# Shaping a minibinder for a phage tail protein

The target is a phage tail protein from Pseudomonadota, possibly just one domain.

Target sequence: MKKFTALTTFIRQLPHGGKQEQWPENIELKVSGKHDGTKVLLHTMSYRAVFSIEGYTYTTYHIEQLSAQIVAWLGTNDDREKLDDPMPNIDVDLLDDETAIIEITVEFEEDVYITPHEEGEIEYGGQRWRLENREHDIAESASVVSKDE

Starting binder: DDELIRRAKAGGGINPHAYGRFQRAAAALREVGKLNRAAQIKELKIIKVVAKSQIRYMSDQVRKKPSPEAEEILAEAERLLAEVQRLLAELQ

Predicted starting complex, target first:
């Protein structure tokens, strides 16, 4: 759920002043098995990301600024043409004359690839496989990047 | 991320984070009477949003994957929302 993690980090850095919580909902898998060179698209993962911000200071960080930054981030960081509902939803309830509680929902879809590996944890089609970009493989590959290569 | 993998395999029945958030809101409702009127209204508005969020999630679950457990959780959330709305009407 790399897209969920990335958007979580992005929103957390915004000056909303509130207490942020987030979780995924409605995780759905669609089996594929299509080969892409040596790797296989095993399935897609579709889910709804939910972000709750209690105590959002809307008088100092306007809701229009939040919506603009989220829409811009999504357009820059995700290909959303295939989604049925590509736009974020924002629900606002004012708590007082300075703060609100906000709920943001965003649909995501992620491809789950597997790659051949003799010691892989996944048995598929009579072979052994590992998840592409597994964090365990980062240490074994001697990669110097802080994120999945 | 063992929890995310477990949920994917279970087909997204009950989200423990969302349910935990809902349980905290229910506990907050039981204590709301200890607050002054302005603070009661603020807390009830927070509880209202949490209850509505749980109803939205559980309505989808009951529709897609019905179970007695999902229906009971939905009914619990509907009761919480109704009580919160009643209290807000009395205070406002």
């Amino acid at each position: 759920m790399k897209k969920f993690t990335a958007l979580t980090t992005f929103i957390r850095q915004l000056p909303h002043g509130g207490k942020q919580e987030q979780w995924p909902e409605n995780i759905e898998l669609k089996v594929s098995g299509k080969h892409d060179g040596t790797k296989v698209l095993l399935h897609t993962m579709s889910y709804r990301a939910v972000f709750s911000i209690e105590g959002y200071t809307y008088t100092t960080y306007h809701i229009e600024q939040l919506s603009a930054q989220i829409v811009a981030w999504l357009g820059t960081n995700d290909d959303r043409e295939k989604l049925d509902d590509p736009m974020p939803n924002i629900d606002v309830d004012l708590l007082d004359d300075e703060t609100a509680i906000i709920e943001i929902t965003v649909e995501f879809e992620e491809d789950v690839y597997i790659t051949p590996h003799e010691e892989g944890e996944i048995e598929y089609g009579g072979q052994r496989w590992r998840l592409e970009n597994r964090e365990h493989d980062i240490a074994e590959s001697a990669s110097v990047v802080s994120k999945d290569e | 991320d063992d929890e995310l993998i477990r949920r994917a395999k279970a087909g997204g029945g009950i989200n423990p984070h969302a349910y935990g958030r809902f349980q905290r809101a229910a506990a907050a409702l039981r204590e709301v009477g200890k607050l002054n009127r302005a603070a009661q209204i603020k807390e009830l508005k927070i509880i209202k949003v949490v209850a509505k969020s749980q109803i939205r999630y559980m309505s989808d679950q009951v529709r897609k994957k019905p179970s007695p457990e999902a229906e009971e959780i939905l009914a619990e959330a509907e009761r919480l929302l109704a009580e919160v709305q009643r209290l807000l009407a009395e205070l406002q």

Every structure and binding change here is predicted by a computational model, not measured.

## 1. K42F and D60L

On binder helix 3, Lys42 rests against target Leu95 and forms a salt bridge with Asp96, while binder Asp60 pairs with target Arg48. Are K42F and D60L worth making?

Result: Probably not; binding is predicted to fall sharply, so the starting design stays. The mutant cannot be placed reliably. Trading two paired charges for hydrophobic groups is a plausible cause.

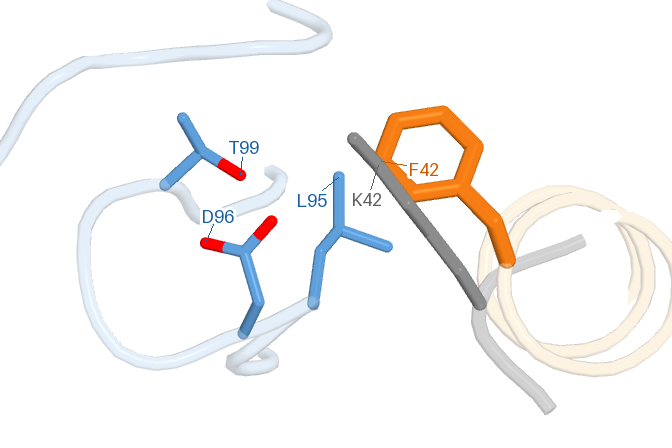
K42F, with the old side chain gray, the new one orange, and target Leu95, Asp96 and Thr99 blue. In every panel, a dashed line is a polar contact in that particular model; only those that persist from model to model count as bonds in the text.

## 2. A18E, K42D and Q61R

Binder Ala18, on helix 2, touches target Trp23. Binder Lys42 pairs with target Asp96, and Gln61, on helix 3, hydrogen-bonds to target Asn26. Where do A18E, K42D and Q61R together belong: stronger binder, weaker binder, or no change?

Result: A much weaker binder is predicted, with an uncertain position. Repulsion between the new Asp42 and target Asp96 may contribute.

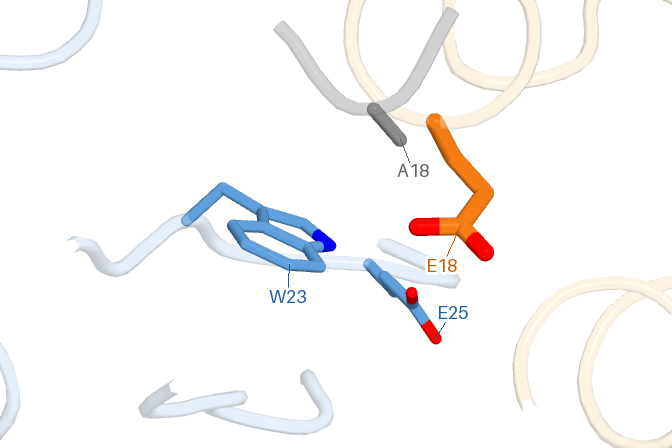
A18E beside target Trp23 and Glu25.

## 3. A8V, I46L and R56K

Binder Ala8, on helix 1, makes no lasting contact. On helix 3, Ile46 lies against target Glu54 and Leu95, and Arg56 bridges target Glu25 and Glu103, near Arg48. Is combining A8V, I46L and R56K neutral?

Result: No, it is predicted to be detrimental. No dependable arrangement emerges, but even conservative swaps may disturb shape and reach.

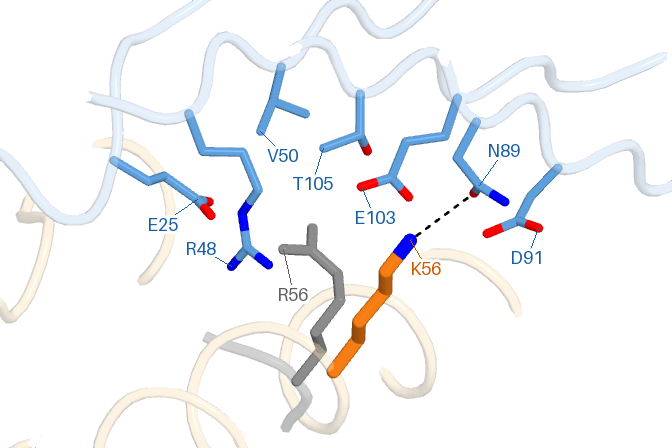
R56K with target residues including Glu25, Arg48 and Glu103.

## 4. R7K and R21E

Binder Arg7, on helix 1, has no steady partner. Arg21, on helix 2, contacts target Trp23, Ser52 and Glu103. Could R7K and R21E tighten the hold?

Result: No, the predicted hold stays similar, and neither is kept. Glu21 finds no partner, and the binder shifts, losing contacts with target Trp23, Pro24 and Asp96. The contacts do not explain this tolerance.

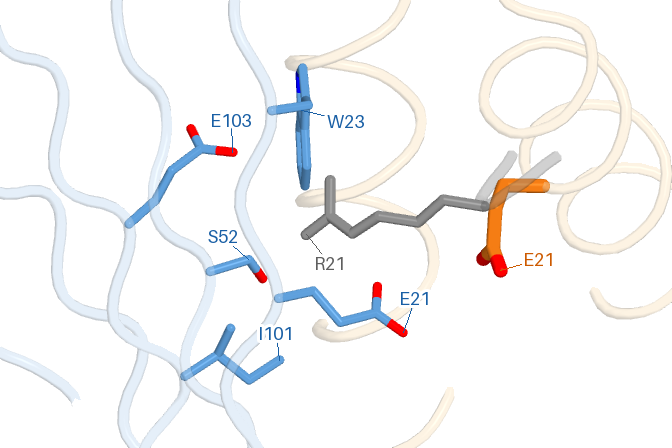
R21E near target Trp23, Ser52 and Glu103.

## 5. L81Y

Binder Leu81, on helix 4, has no steady target contact. Would L81Y hurt the grip?

Result: No, it is predicted to improve it, giving the best design so far. Tyr81 has no target partner either. Binder Lys52 replaces Lys48 in pairing with target Asp93, and binder Lys45 loses a hydrogen bond to the target backbone. The effect is presumably indirect, perhaps through helix packing.

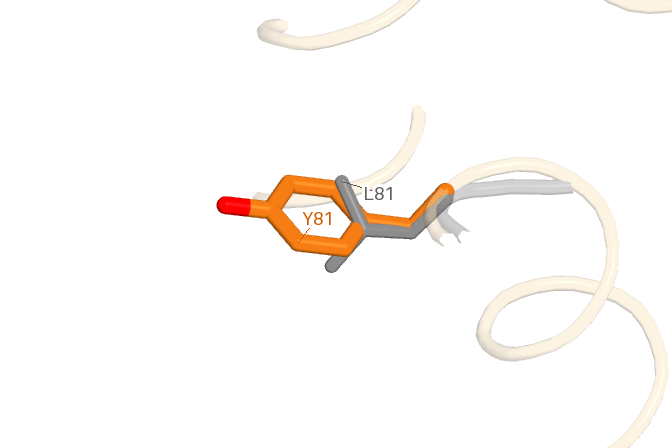
L81Y, with no target residue close enough to draw.

## 6. R21Y, R24K and V49Y

On binder helix 2, Arg21 and Arg24 now pair with target Glu21, the former also contacting target Trp23 and Ser52. Val49, on helix 3, sits against target Asp93 and Ile101. Are R21Y, R24K and V49Y worthwhile?

Result: Probably not; binding is predicted to fall. Binder Tyr49 hydrogen-bonds to target Ser52 and Glu103, but losing both salt bridges to target Glu21 may outweigh that.

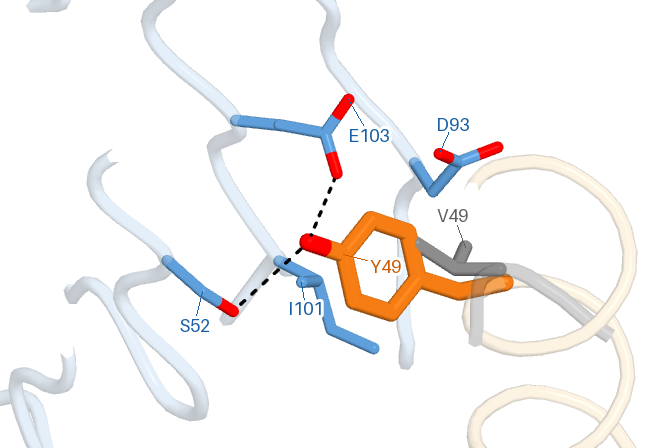
V49Y among target Ser52, Asp93, Ile101 and Glu103.

## 7. K42E and K64Y

Along binder helix 3, Lys42 and Lys64 pair with target Asp96 and Glu28, respectively. How would you sort K42E with K64Y: stronger, weaker, or unchanged?

Result: Much weaker, by prediction. Binder Glu42 puts a negative charge beside target Asp96, and binder Tyr64 has no partner. Repulsion and the lost salt bridges probably combine.

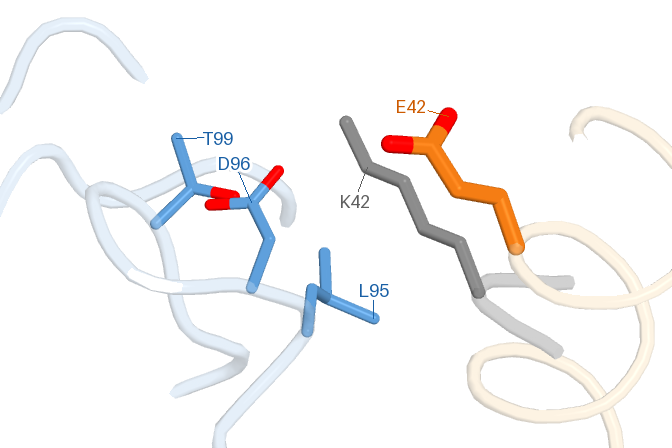
K42E beside target Leu95, Asp96 and Thr99.

## 8. R21L, V49I and D60N

Binder Arg21 and Asp60 pair with target Glu21 and Arg48, while binder Val49 touches target Asp93 and Ile101. Are R21L, V49I and D60N together neutral?

Result: No, they are predicted to be very detrimental. The new contacts are uncertain, though removing two paired charges could be responsible.

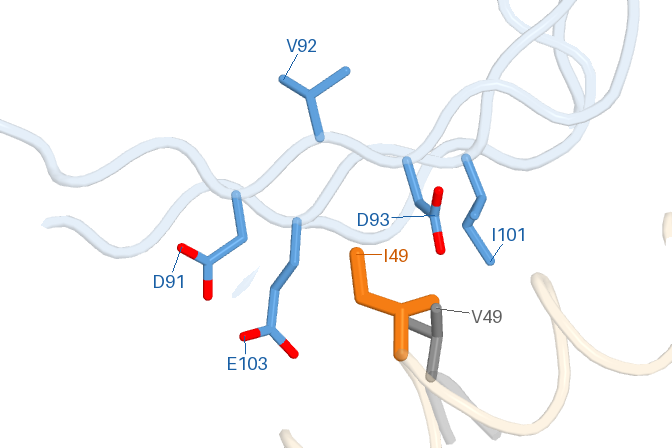
V49I near target Asp93, Ile101 and Glu103.

## 9. R56Y

Binder Arg56 forms a salt bridge with target Glu103. Could R56Y give a tighter hold?

Result: No, a far looser hold is expected. Tyr56 only grazes target Arg48, and links to target Asp93, Asn26 and Glu28 also vanish. This lone mutation suggests that the arginine anchors helix 3.

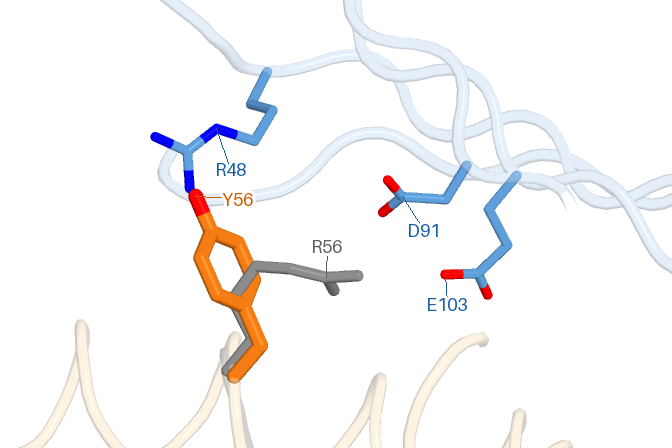
R56Y with target Arg48, Asp91 and Glu103.

## 10. A18L, I46F and R56H

Binder Ala18 brushes target Trp23, Ile46 meets target Glu54 and Leu95, and Arg56 pairs with target Glu103. Would A18L, I46F and R56H hurt the grip?

Result: Yes, predicted binding weakens greatly, with no trustworthy placement. Histidine, shorter and mostly uncharged, probably cannot replace arginine, though the added bulk elsewhere may also matter.

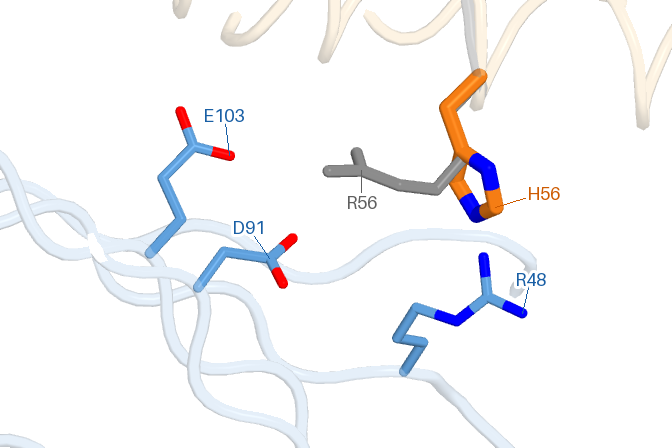
R56H laid onto the earlier design's pose, with target Arg48, Asp91 and Glu103.

## 11. R21A, K52G and Q61R

Binder Arg21 contacts target Glu21, Trp23 and Ser52. On helix 3, Lys52 pairs with target Asp93, and Gln61 bonds to target Asn26. Are R21A, K52G and Q61R worth it?

Result: Probably not; predicted binding drops steeply. All three positions lose their partners, and glycine may also loosen the helix.

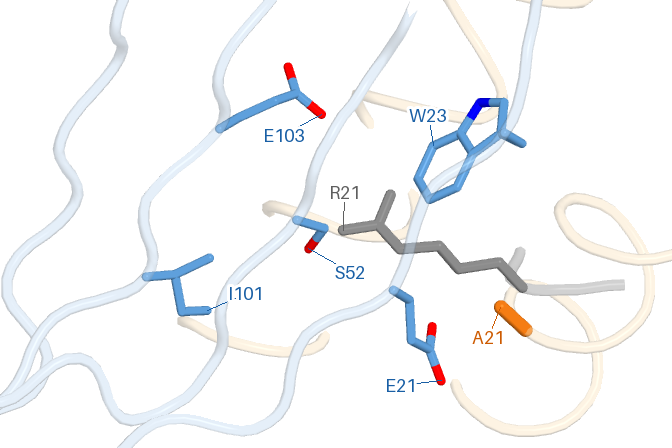
R21A near target Glu21, Trp23 and Ser52.

## 12. A18P and I46R

Binder Ala18 only skims target Trp23, and binder Ile46 rests on target Glu54 and Leu95. Which bin takes A18P with I46R: stronger, weaker, or no change?

Result: Stronger, by prediction, making this the best design so far. Binder Pro18 settles against target Trp23. Binder Arg46 lies along target Ile101 and Glu54, forming a salt bridge with the latter. Ring packing and charge pairing could both help, despite a lost hydrogen bond to target Asn26.

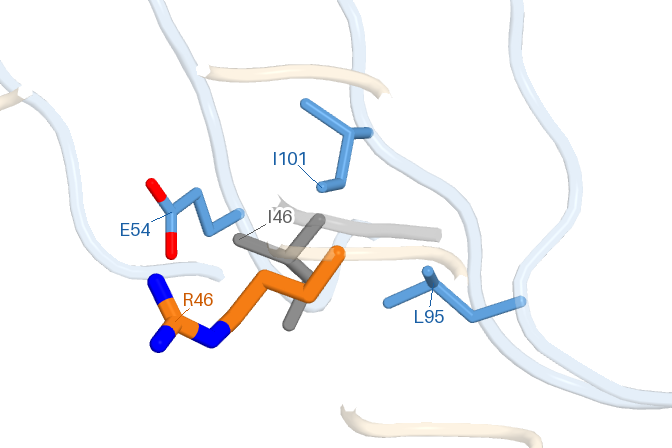
I46R among target Glu54, Leu95 and Ile101.

## 13. H17Y, Q23M and Q54F

Binder His17, on helix 2, touches target Trp23. Binder Gln23 and Gln54, on helices 2 and 3, lack steady partners. Is combining H17Y, Q23M and Q54F neutral?

Result: No, it is predicted to be beneficial, and all three are kept. Binder Tyr17 lies against target Trp23 and Glu21 and hydrogen-bonds to the glutamate, a role suited to a hydroxyl-bearing ring. Binder Met23 and Phe54 gain no contacts but could contribute indirectly.

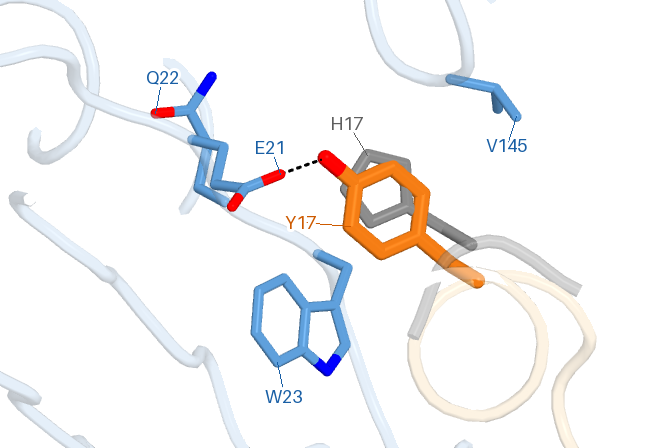
H17Y beside target Glu21, Gln22 and Trp23.

## 14. P18L

Binder Pro18 sits against target Trp23. Could P18L tighten the hold?

Result: No, the modelled hold loosens. Leucine still touches the tryptophan, but binder Tyr17 no longer does, and binder Asn15 and Lys52 lose their links to target Pro24 and Asp93. The larger side chain may shift the fit.

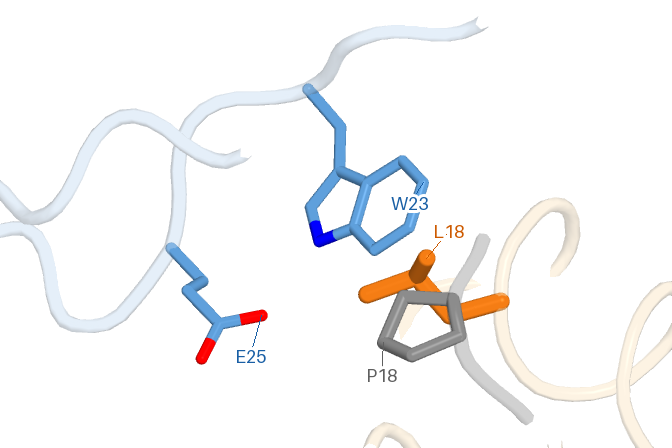
P18L beside target Trp23 and Glu25.

## 15. A28D and N36S

Neither binder Ala28, on helix 2, nor Asn36, in a loop, steadily touches the target. Would A28D and N36S hurt the grip?

Result: No, binding is expected to hold steady, probably because the replacements also lack partners. Neither is kept.

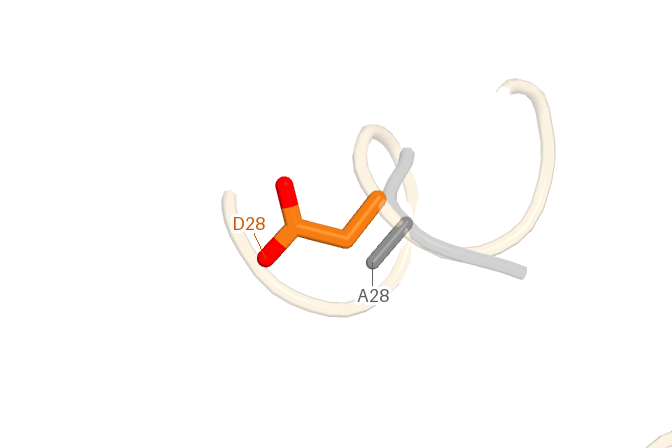
A28D, with no target residue near enough to show.

## 16. Y17H and P18A

Binder Tyr17 and Pro18 both meet target Trp23, and the tyrosine also engages target Glu21. Is reverting them with Y17H and P18A worthwhile?

Result: Probably not; binding is predicted to fall. Binder His17 hydrogen-bonds to target Glu21 without packing against it, and binder Ala18 scarcely reaches target Trp23. The pair's packing seems to matter, although their shares remain unresolved.

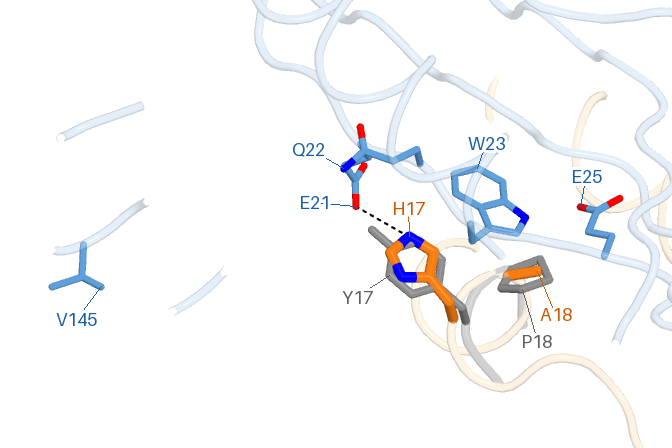
Y17H and P18A near target Glu21, Trp23 and Glu25.

## What this target wants

The best design overall carries H17Y, A18P, Q23M, I46R, Q54F and L81Y. It is predicted to bind far better than the start, with a confidently modelled interface.

Final binder: DDELIRRAKAGGGINPYPYGRFMRAAAALREVGKLNRAAQIKELKRIKVVAKSFIRYMSDQVRKKPSPEAEEILAEAERLYAEVQRLLAELQ

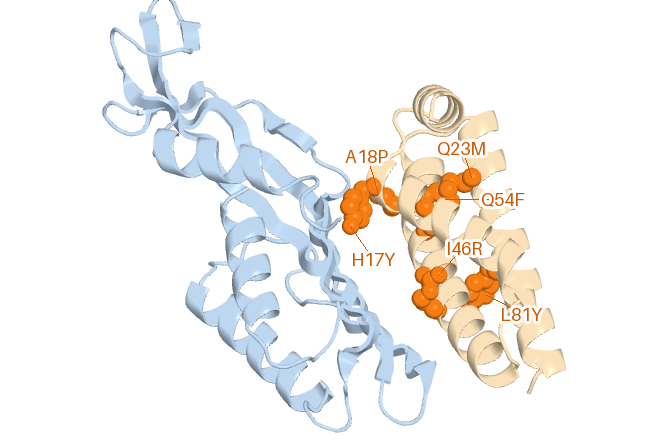
The final complex, with the target pale blue, the binder pale orange and the changed side chains as orange spheres.

The predictions favor positive side chains along binder helix 3, facing the target's acidic strands. Binder Lys42, Lys52, Arg56 and Lys64 pair with target Asp96, Asp93, Glu103 and Glu28, respectively, with the clearest evidence for Arg56. Binder Asp60 complements target Arg48. Binder Val49 and Arg46 cover target Ile101, and the arginine also lies against target Glu54, although their salt bridge is absent from the final model.

Around target Trp23, the predictions favor tyrosine at binder position 17 and compact proline at 18. Binder Arg21 joins this patch, though one mutant tolerates its replacement by glutamate. Away from the interface, binder Tyr81 is favored for reasons that remain unclear.

They argue against tyrosine at binder position 56 and leucine in place of Pro18. Combined mutations also suggest avoiding acids at binder position 42 and the removal of several salt-bridging side chains at once.